Scientist: This site mixes aromatic and aliphatic side chains with acidic ones, so a binder has to cover oily surface while accommodating charge. The target is an N-acetyltransferase domain-containing protein from Fusobacterium necrophorum, and the binder is a nanobody.

The target sequence: MRELTKREIEEKEEYIKTLRGKEEYKFYFSDESLNMPVRAWMDGGYYIDLTEYAGTFFLGAIKLQEEANSFGVVALIRQLVEEYGELCLWCYKENKQSMRFHDTFERSKKWNVKRFVDKKISLIMIERWENEKLGKFKKRI

The starting nanobody: QVQLVESGGGLVQVGGSLRLSCVVSGSSFSIAAVGWYRQAPGKRREMVADIPFNDKTKYAGSVKGRFTISRDNAKKTSYLQMNNVKPEDTGVYYCRLRSGDSYWGQGTQVTVSS

Predicted complex (target, then binder):
Amino acid sequence: MRELTKREIEEKEEYIKTLRGKEEYKFYFSDESLNMPVRAWMDGGYYIDLTEYAGTFFLGAIKLQEEANSFGVVALIRQLVEEYGELCLWCYKENKQSMRFHDTFERSKKWNVKRFVDKKISLIMIERWENEKLGKFKKRI
Amino acid sequence: QVQLVESGGGLVQVGGSLRLSCVVSGSSFSIAAVGWYRQAPGKRREMVADIPFNDKTKYAGSVKGRFTISRDNAKKTSYLQMNNVKPEDTGVYYCRLRSGDSYWGQGTQVTVSS
């Protein structure tokens, strides 16, 4: 995965809006127009971006080629969870591929995963395992 | 099906306090973002406070430090605690639920008197 520069993200504004759709952003985040991503990555198989709302980072991944595999996406998610401590993924429930992808994280023992669902969407919060410094608020054994 | 009912509005003196409630029915609440908005006569509706599913709140600059938004997922209820109210806080206060769709309550009047 190659990270796009801030200038590249700005130059691709119309493309990004087409991929993400204004209704999707407006629908979840606020009345404000589409939030541009704070970071983005691209390769031949995927477009991935990171948006921010109230201090929480939300990852979106769009498959660009039918035969693309998700290994690069998983590797990036691991990196971002380590970097930020937590990461939010969400999808429409009708997107079976995305739902199955979320299920693999929920089954993982590497992170704390919480799932929230309603009639239309599924959301997971992925958190890295509580470390010793953060664990000083709790017993370790 | 989805209904949002605000309550707790009324007359409050400058510097006083008031607590608004928004009870939600007919929708999953825990995943939703809940917001409070206000509208004075002749003005546009403006965001006052917002609380998403993970409780990382956002406030308008004009109410920071005076208002506190909270939520109780078990009761499907959001609260807006209004402290140290000012005349410019007068208006109709609306709650808004966002979870795939967007829904509004009917509003509750808050009037700040000197």

Colleague: The structures are computed, and every verdict on binding is a prediction from a modelled interface, not a measurement. Numbering runs sequentially along each chain, without an antibody scheme. Each mutant is compared with the template, meaning the best design so far.

Scientist: Would S30P, in CDR1, hurt the binder's grip on the target?

Colleague: Yes, it is predicted to weaken binding. The binder's Ser30 has no steady contact to lose, yet the mutant has no reliable docked position. Proline restricts the backbone and removes an amide hydrogen, which may distort the loop.

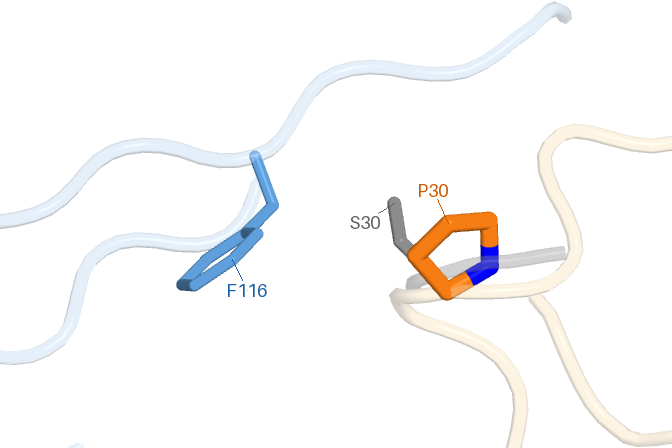
S30P near target Phe116, with the old side chain gray, the new one orange and target residues blue. Only one of the repeated predictions is pictured each time, with dashes for its possible hydrogen bonds; the discussion ignores those that don't recur across predictions.

Scientist: In the model, does S28N tighten or loosen the complex?

Colleague: It loosens it. Ser28 in CDR1 rests against the target's Asp118, and with asparagine the binder cannot be placed with confidence. The larger amide may fit poorly there.

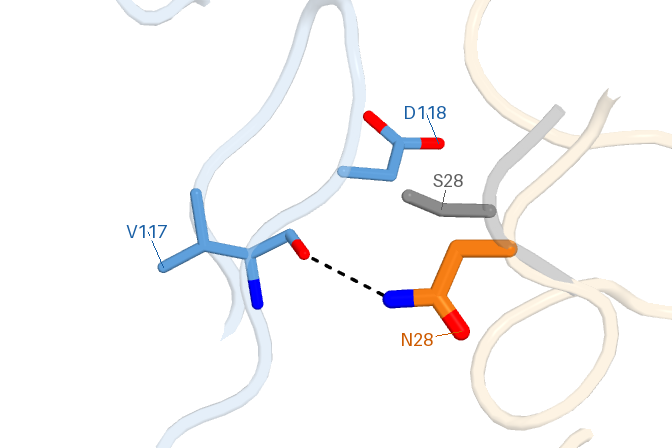
S28N beside target Val117 and Asp118.

Scientist: Is binding better after A33F, or not?

Colleague: Predicted to be better, yes. Ala33 in CDR1 makes no lasting contact, whereas phenylalanine reaches the target's Tyr28, Tyr53 and Phe58. The ring probably fills empty space among those aromatics. This mutant becomes the template.

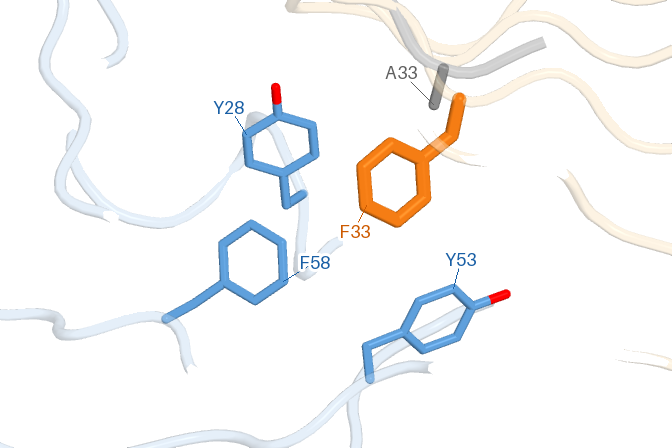
A33F with target Tyr28, Tyr53 and Phe58.

Scientist: How does G100Y compare with the template in affinity?

Colleague: The prediction matches it closely. Gly100 in CDR3 only grazes the target's Phe27, Tyr92 and Ile121, while tyrosine lies against Tyr92 and Lys120. But the binder's Ile31 and Phe53 lose their contacts with target Tyr28, perhaps cancelling the gain. Glycine stays.

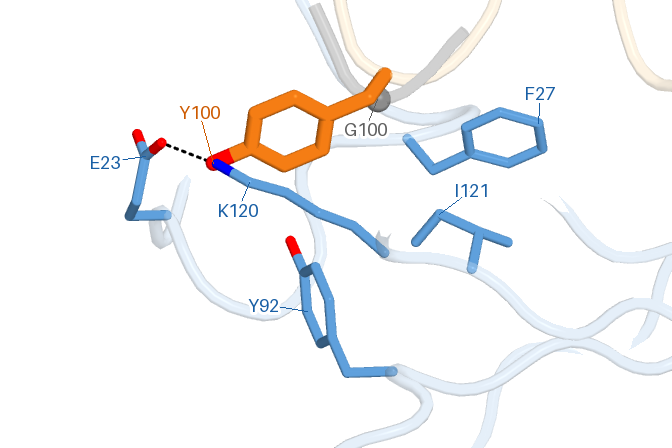
G100Y with target Glu23, Phe27, Tyr92, Lys120 and Ile121.

Scientist: Tell me what F53E does to affinity.

Colleague: It lowers predicted affinity sharply. Phe53 in CDR2 nestles among the target's Tyr28, Phe58, Phe116, Leu123 and Met125, and the glutamate mutant finds no convincing way to dock. Losing the ring and putting a carboxylate in such oily surroundings are both likely to be costly.

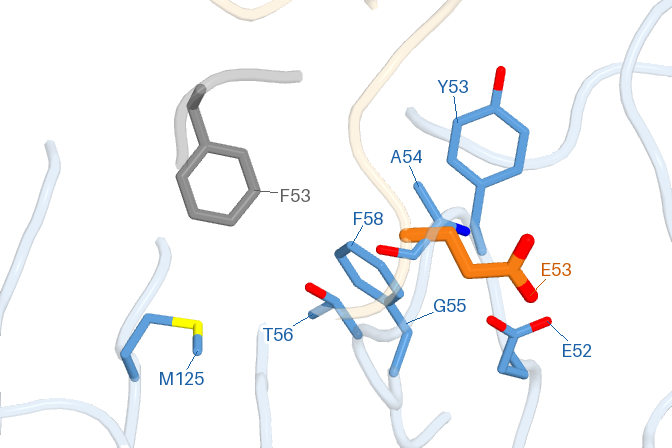
F53E laid onto the earlier design's pose, with target residues including Tyr53, Phe58 and Met125.

Scientist: Any binding benefit from P52L?

Colleague: Yes, a large predicted benefit. Pro52 in CDR2 touches the target's Tyr53 and Ala54; leucine keeps both and extends to Phe58. That fuller hydrophobic fit, perhaps helped by a freer backbone, seems to outweigh the binder's Phe53 leaving target Tyr28 and its Lys56 leaving target Ala54. Leu52 joins Phe33 in the template.

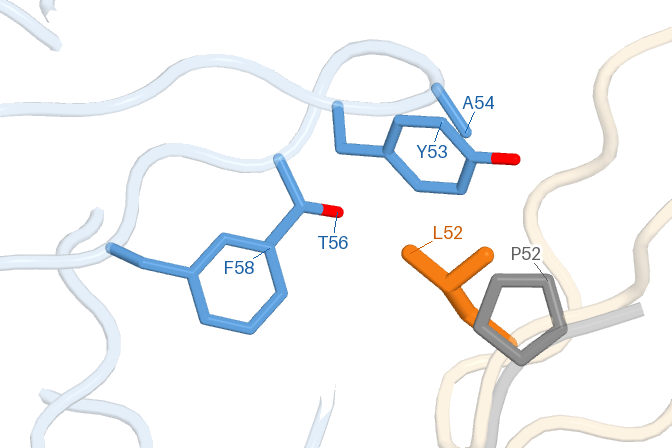
P52L with target Tyr53, Ala54, Thr56 and Phe58.

Scientist: Would L52M hurt the grip?

Colleague: Yes, the modelled binding weakens. Methionine keeps leucine's partners and adds the target's Thr56. Some contacts form elsewhere, but the binder's Ile31 loses target Tyr28 and Ile121, and its Phe53 loses target Cys88. The longer, more flexible chain may unsettle the surrounding fit.

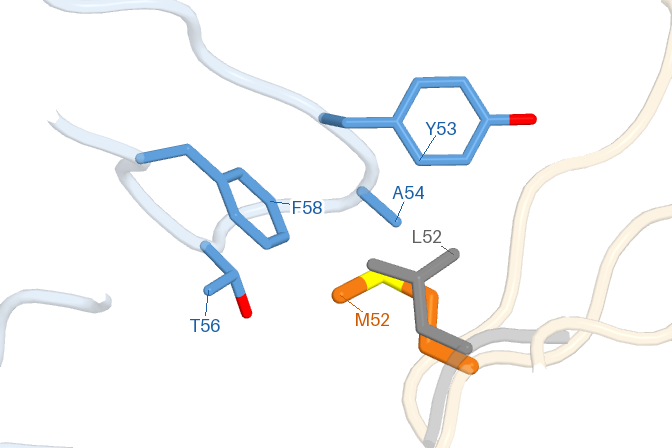
L52M with target Tyr53, Ala54, Thr56 and Phe58.

Scientist: Does I31R tighten or loosen the modelled complex?

Colleague: It loosens it. Ile31 in CDR1 sits against the target's Phe27, Phe116, Asp118 and Ile121, and its backbone hydrogen-bonds to target Tyr28. Arginine keeps only Phe116, with no salt bridge to Asp118, and the binder shifts position. A long, charged chain apparently suits this largely nonpolar niche poorly.

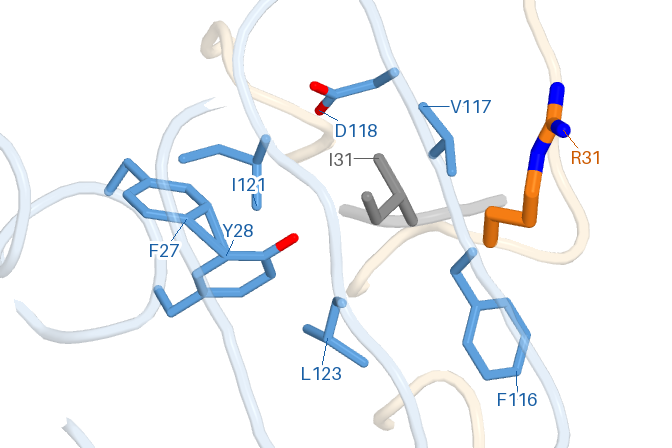
I31R with target residues including Phe27, Tyr28, Phe116, Asp118 and Ile121.

Scientist: Is binding better after K56R, or not?

Colleague: Not better; essentially unchanged in the prediction. Lys56 in CDR2 forms a salt bridge with the target's Glu86 and a hydrogen bond to the target backbone at Gly55. Arginine preserves both and leans on Gly55, so either positive group seems to serve. The template keeps lysine.

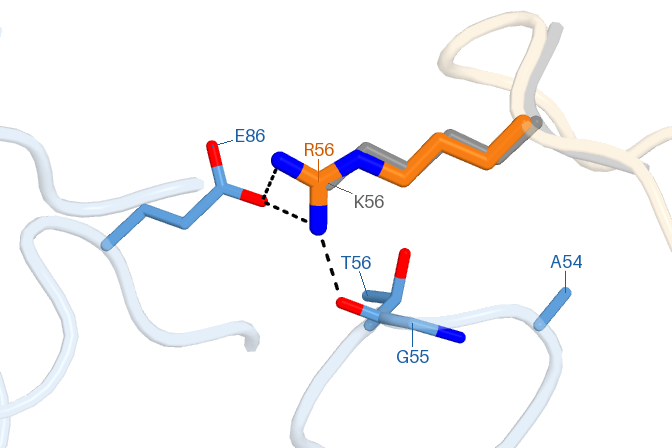
K56R with target Ala54, Gly55, Thr56 and Glu86.

Scientist: How does the reversion F33A compare with the template?

Colleague: Its predicted affinity is about the same. Alanine gives up the ring's packing against the target's Tyr28, Tyr53 and Phe58, merely brushing Tyr28, while the binder's Ser99 gains a hydrogen bond to target Asp118. Leu52 now also covers target Tyr53 and Phe58, which may make the ring less necessary than before. Phe33 stays nonetheless.

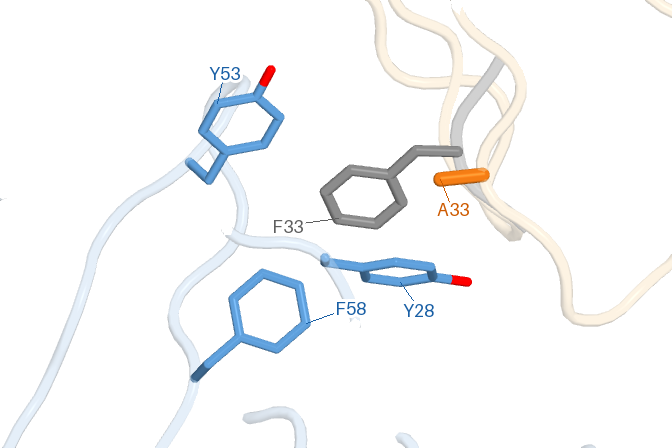
F33A with target Tyr28, Tyr53 and Phe58.

Scientist: Tell me what S30I does to affinity.

Colleague: It raises the predicted affinity. Where serine has no stable partner, isoleucine meets the target's Phe116, plausibly extending CDR1's hydrophobic cover without proline's backbone constraint. The binder's Phe33 also picks up target Leu34, and its Arg98 forms a salt bridge with target Asp31, so the gain may be partly indirect. Ile30 enters the template.

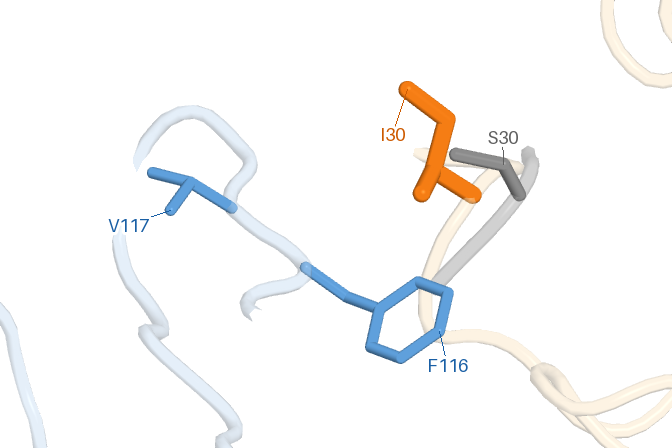
S30I beside target Phe116 and Val117.

Scientist: Any binding benefit from S102E?

Colleague: None. It's a predicted liability, although neither serine nor glutamate at this CDR3 position steadily touches the target. The binder's Arg96 loses its salt bridge to target Glu32, and its Arg98 loses a hydrogen bond to target Ser33, while other polar links form. The added charge might disturb those arginines, but no direct contact explains the result.

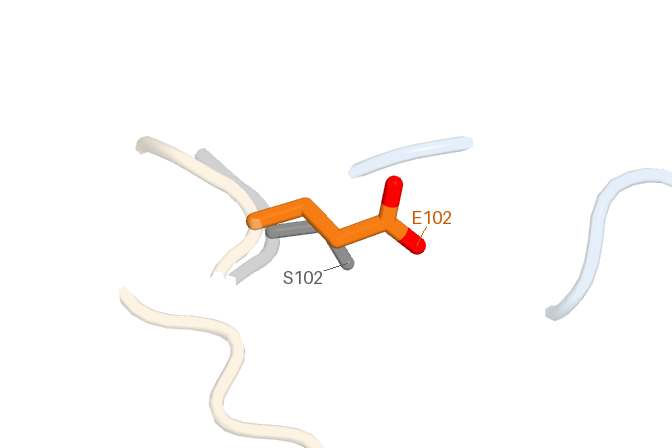
S102E, with the old binder laid onto the new pose and no target residue close enough to draw.

Scientist: Would I31N hurt the grip?

Colleague: Yes, binding is expected to weaken. Asparagine still touches the target's Phe116 and Asp118, but loses Phe27, Ile121 and the backbone hydrogen bond to Tyr28, and CDR3's contacts rearrange. Together with the arginine mutant, this suggests that the position needs a nonpolar side chain.

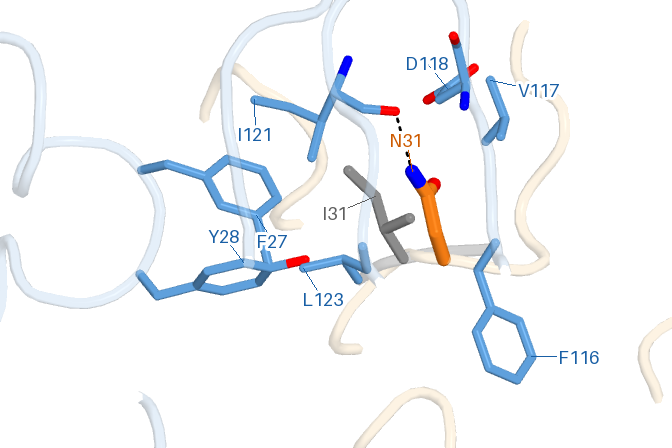
I31N with target residues including Phe27, Tyr28, Phe116, Asp118 and Ile121.

Scientist: In the model, does L52Y tighten or loosen the complex?

Colleague: It loosens it considerably. Tyrosine keeps the target's Phe58 and reaches Thr56, but abandons Tyr53 and Ala54. The binder's Phe33 also comes away from target Tyr28 and Phe58, and its Ile31 from target Phe27. The ring is probably too bulky for the space leucine fills.

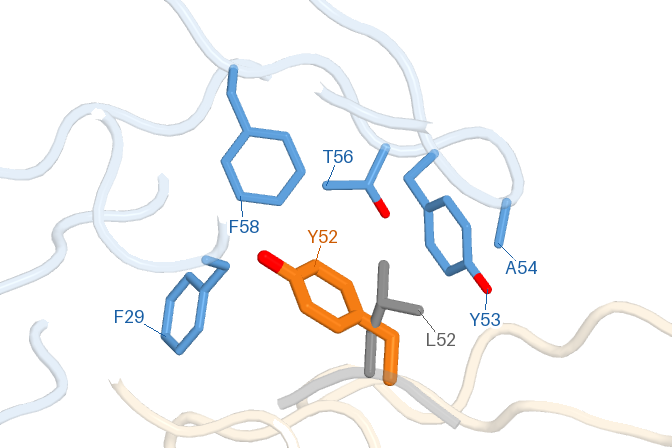
L52Y with target Phe29, Tyr53, Ala54, Thr56 and Phe58.

Scientist: Is binding better after G100F, or not?

Colleague: Not better; the prediction hardly moves. Glycine skims the target's Phe27 and Ser30, whereas phenylalanine settles against its Phe27, Tyr92, Lys120 and Ile121. Meanwhile, the binder's Phe33 loses target Leu34, and its Arg98 loses packing against target Asp31. As with tyrosine, local gains seem offset elsewhere, and glycine stays.

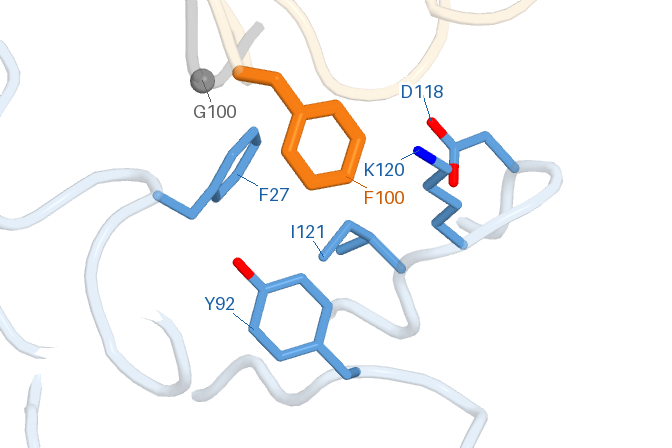
G100F with target Phe27, Tyr92, Asp118, Lys120 and Ile121.

Scientist: Which design comes out best overall?

Colleague: The one carrying S30I, A33F and P52L. It has a confidently modelled interface and is predicted to bind far better than the starting nanobody.

Its sequence: QVQLVESGGGLVQVGGSLRLSCVVSGSSFIIAFVGWYRQAPGKRREMVADILFNDKTKYAGSVKGRFTISRDNAKKTSYLQMNNVKPEDTGVYYCRLRSGDSYWGQGTQVTVSS

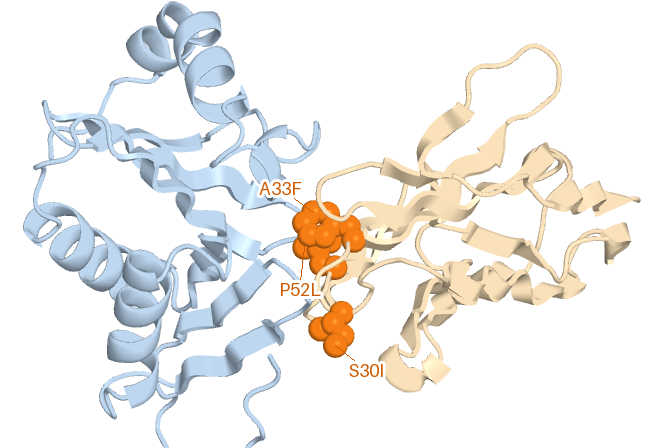
The whole final complex, with the target pale blue, the binder pale orange and side chains that differ from the start as orange spheres.

Scientist: So what does this target want from a binder?

Colleague: The predictions favor well-fitted hydrophobic side chains in CDR1 and CDR2. The binder's Phe53 covers the nonpolar patch around target Phe58, Leu123 and Met125. Its Ile31 sits among target Phe27, Phe116 and Ile121, with Ile30 adding cover on that phenylalanine at 116. At binder position 52, leucine fits better than proline, methionine or tyrosine. A ring at binder position 33 helps with Pro52 but looks optional in the Leu52 template where it is removed.

Around that core, the models pair positive groups with the target's acids: binder Lys56, or arginine there, with Glu86, Arg96 with Glu32, and Arg98 with Asp31. They disfavor charge at binder positions 31 and 53, asparagine at 28 or 31, proline at 30 and glutamate at 102. Rings at binder position 100 add contact without a predicted gain, so new packing is best judged alongside what it displaces.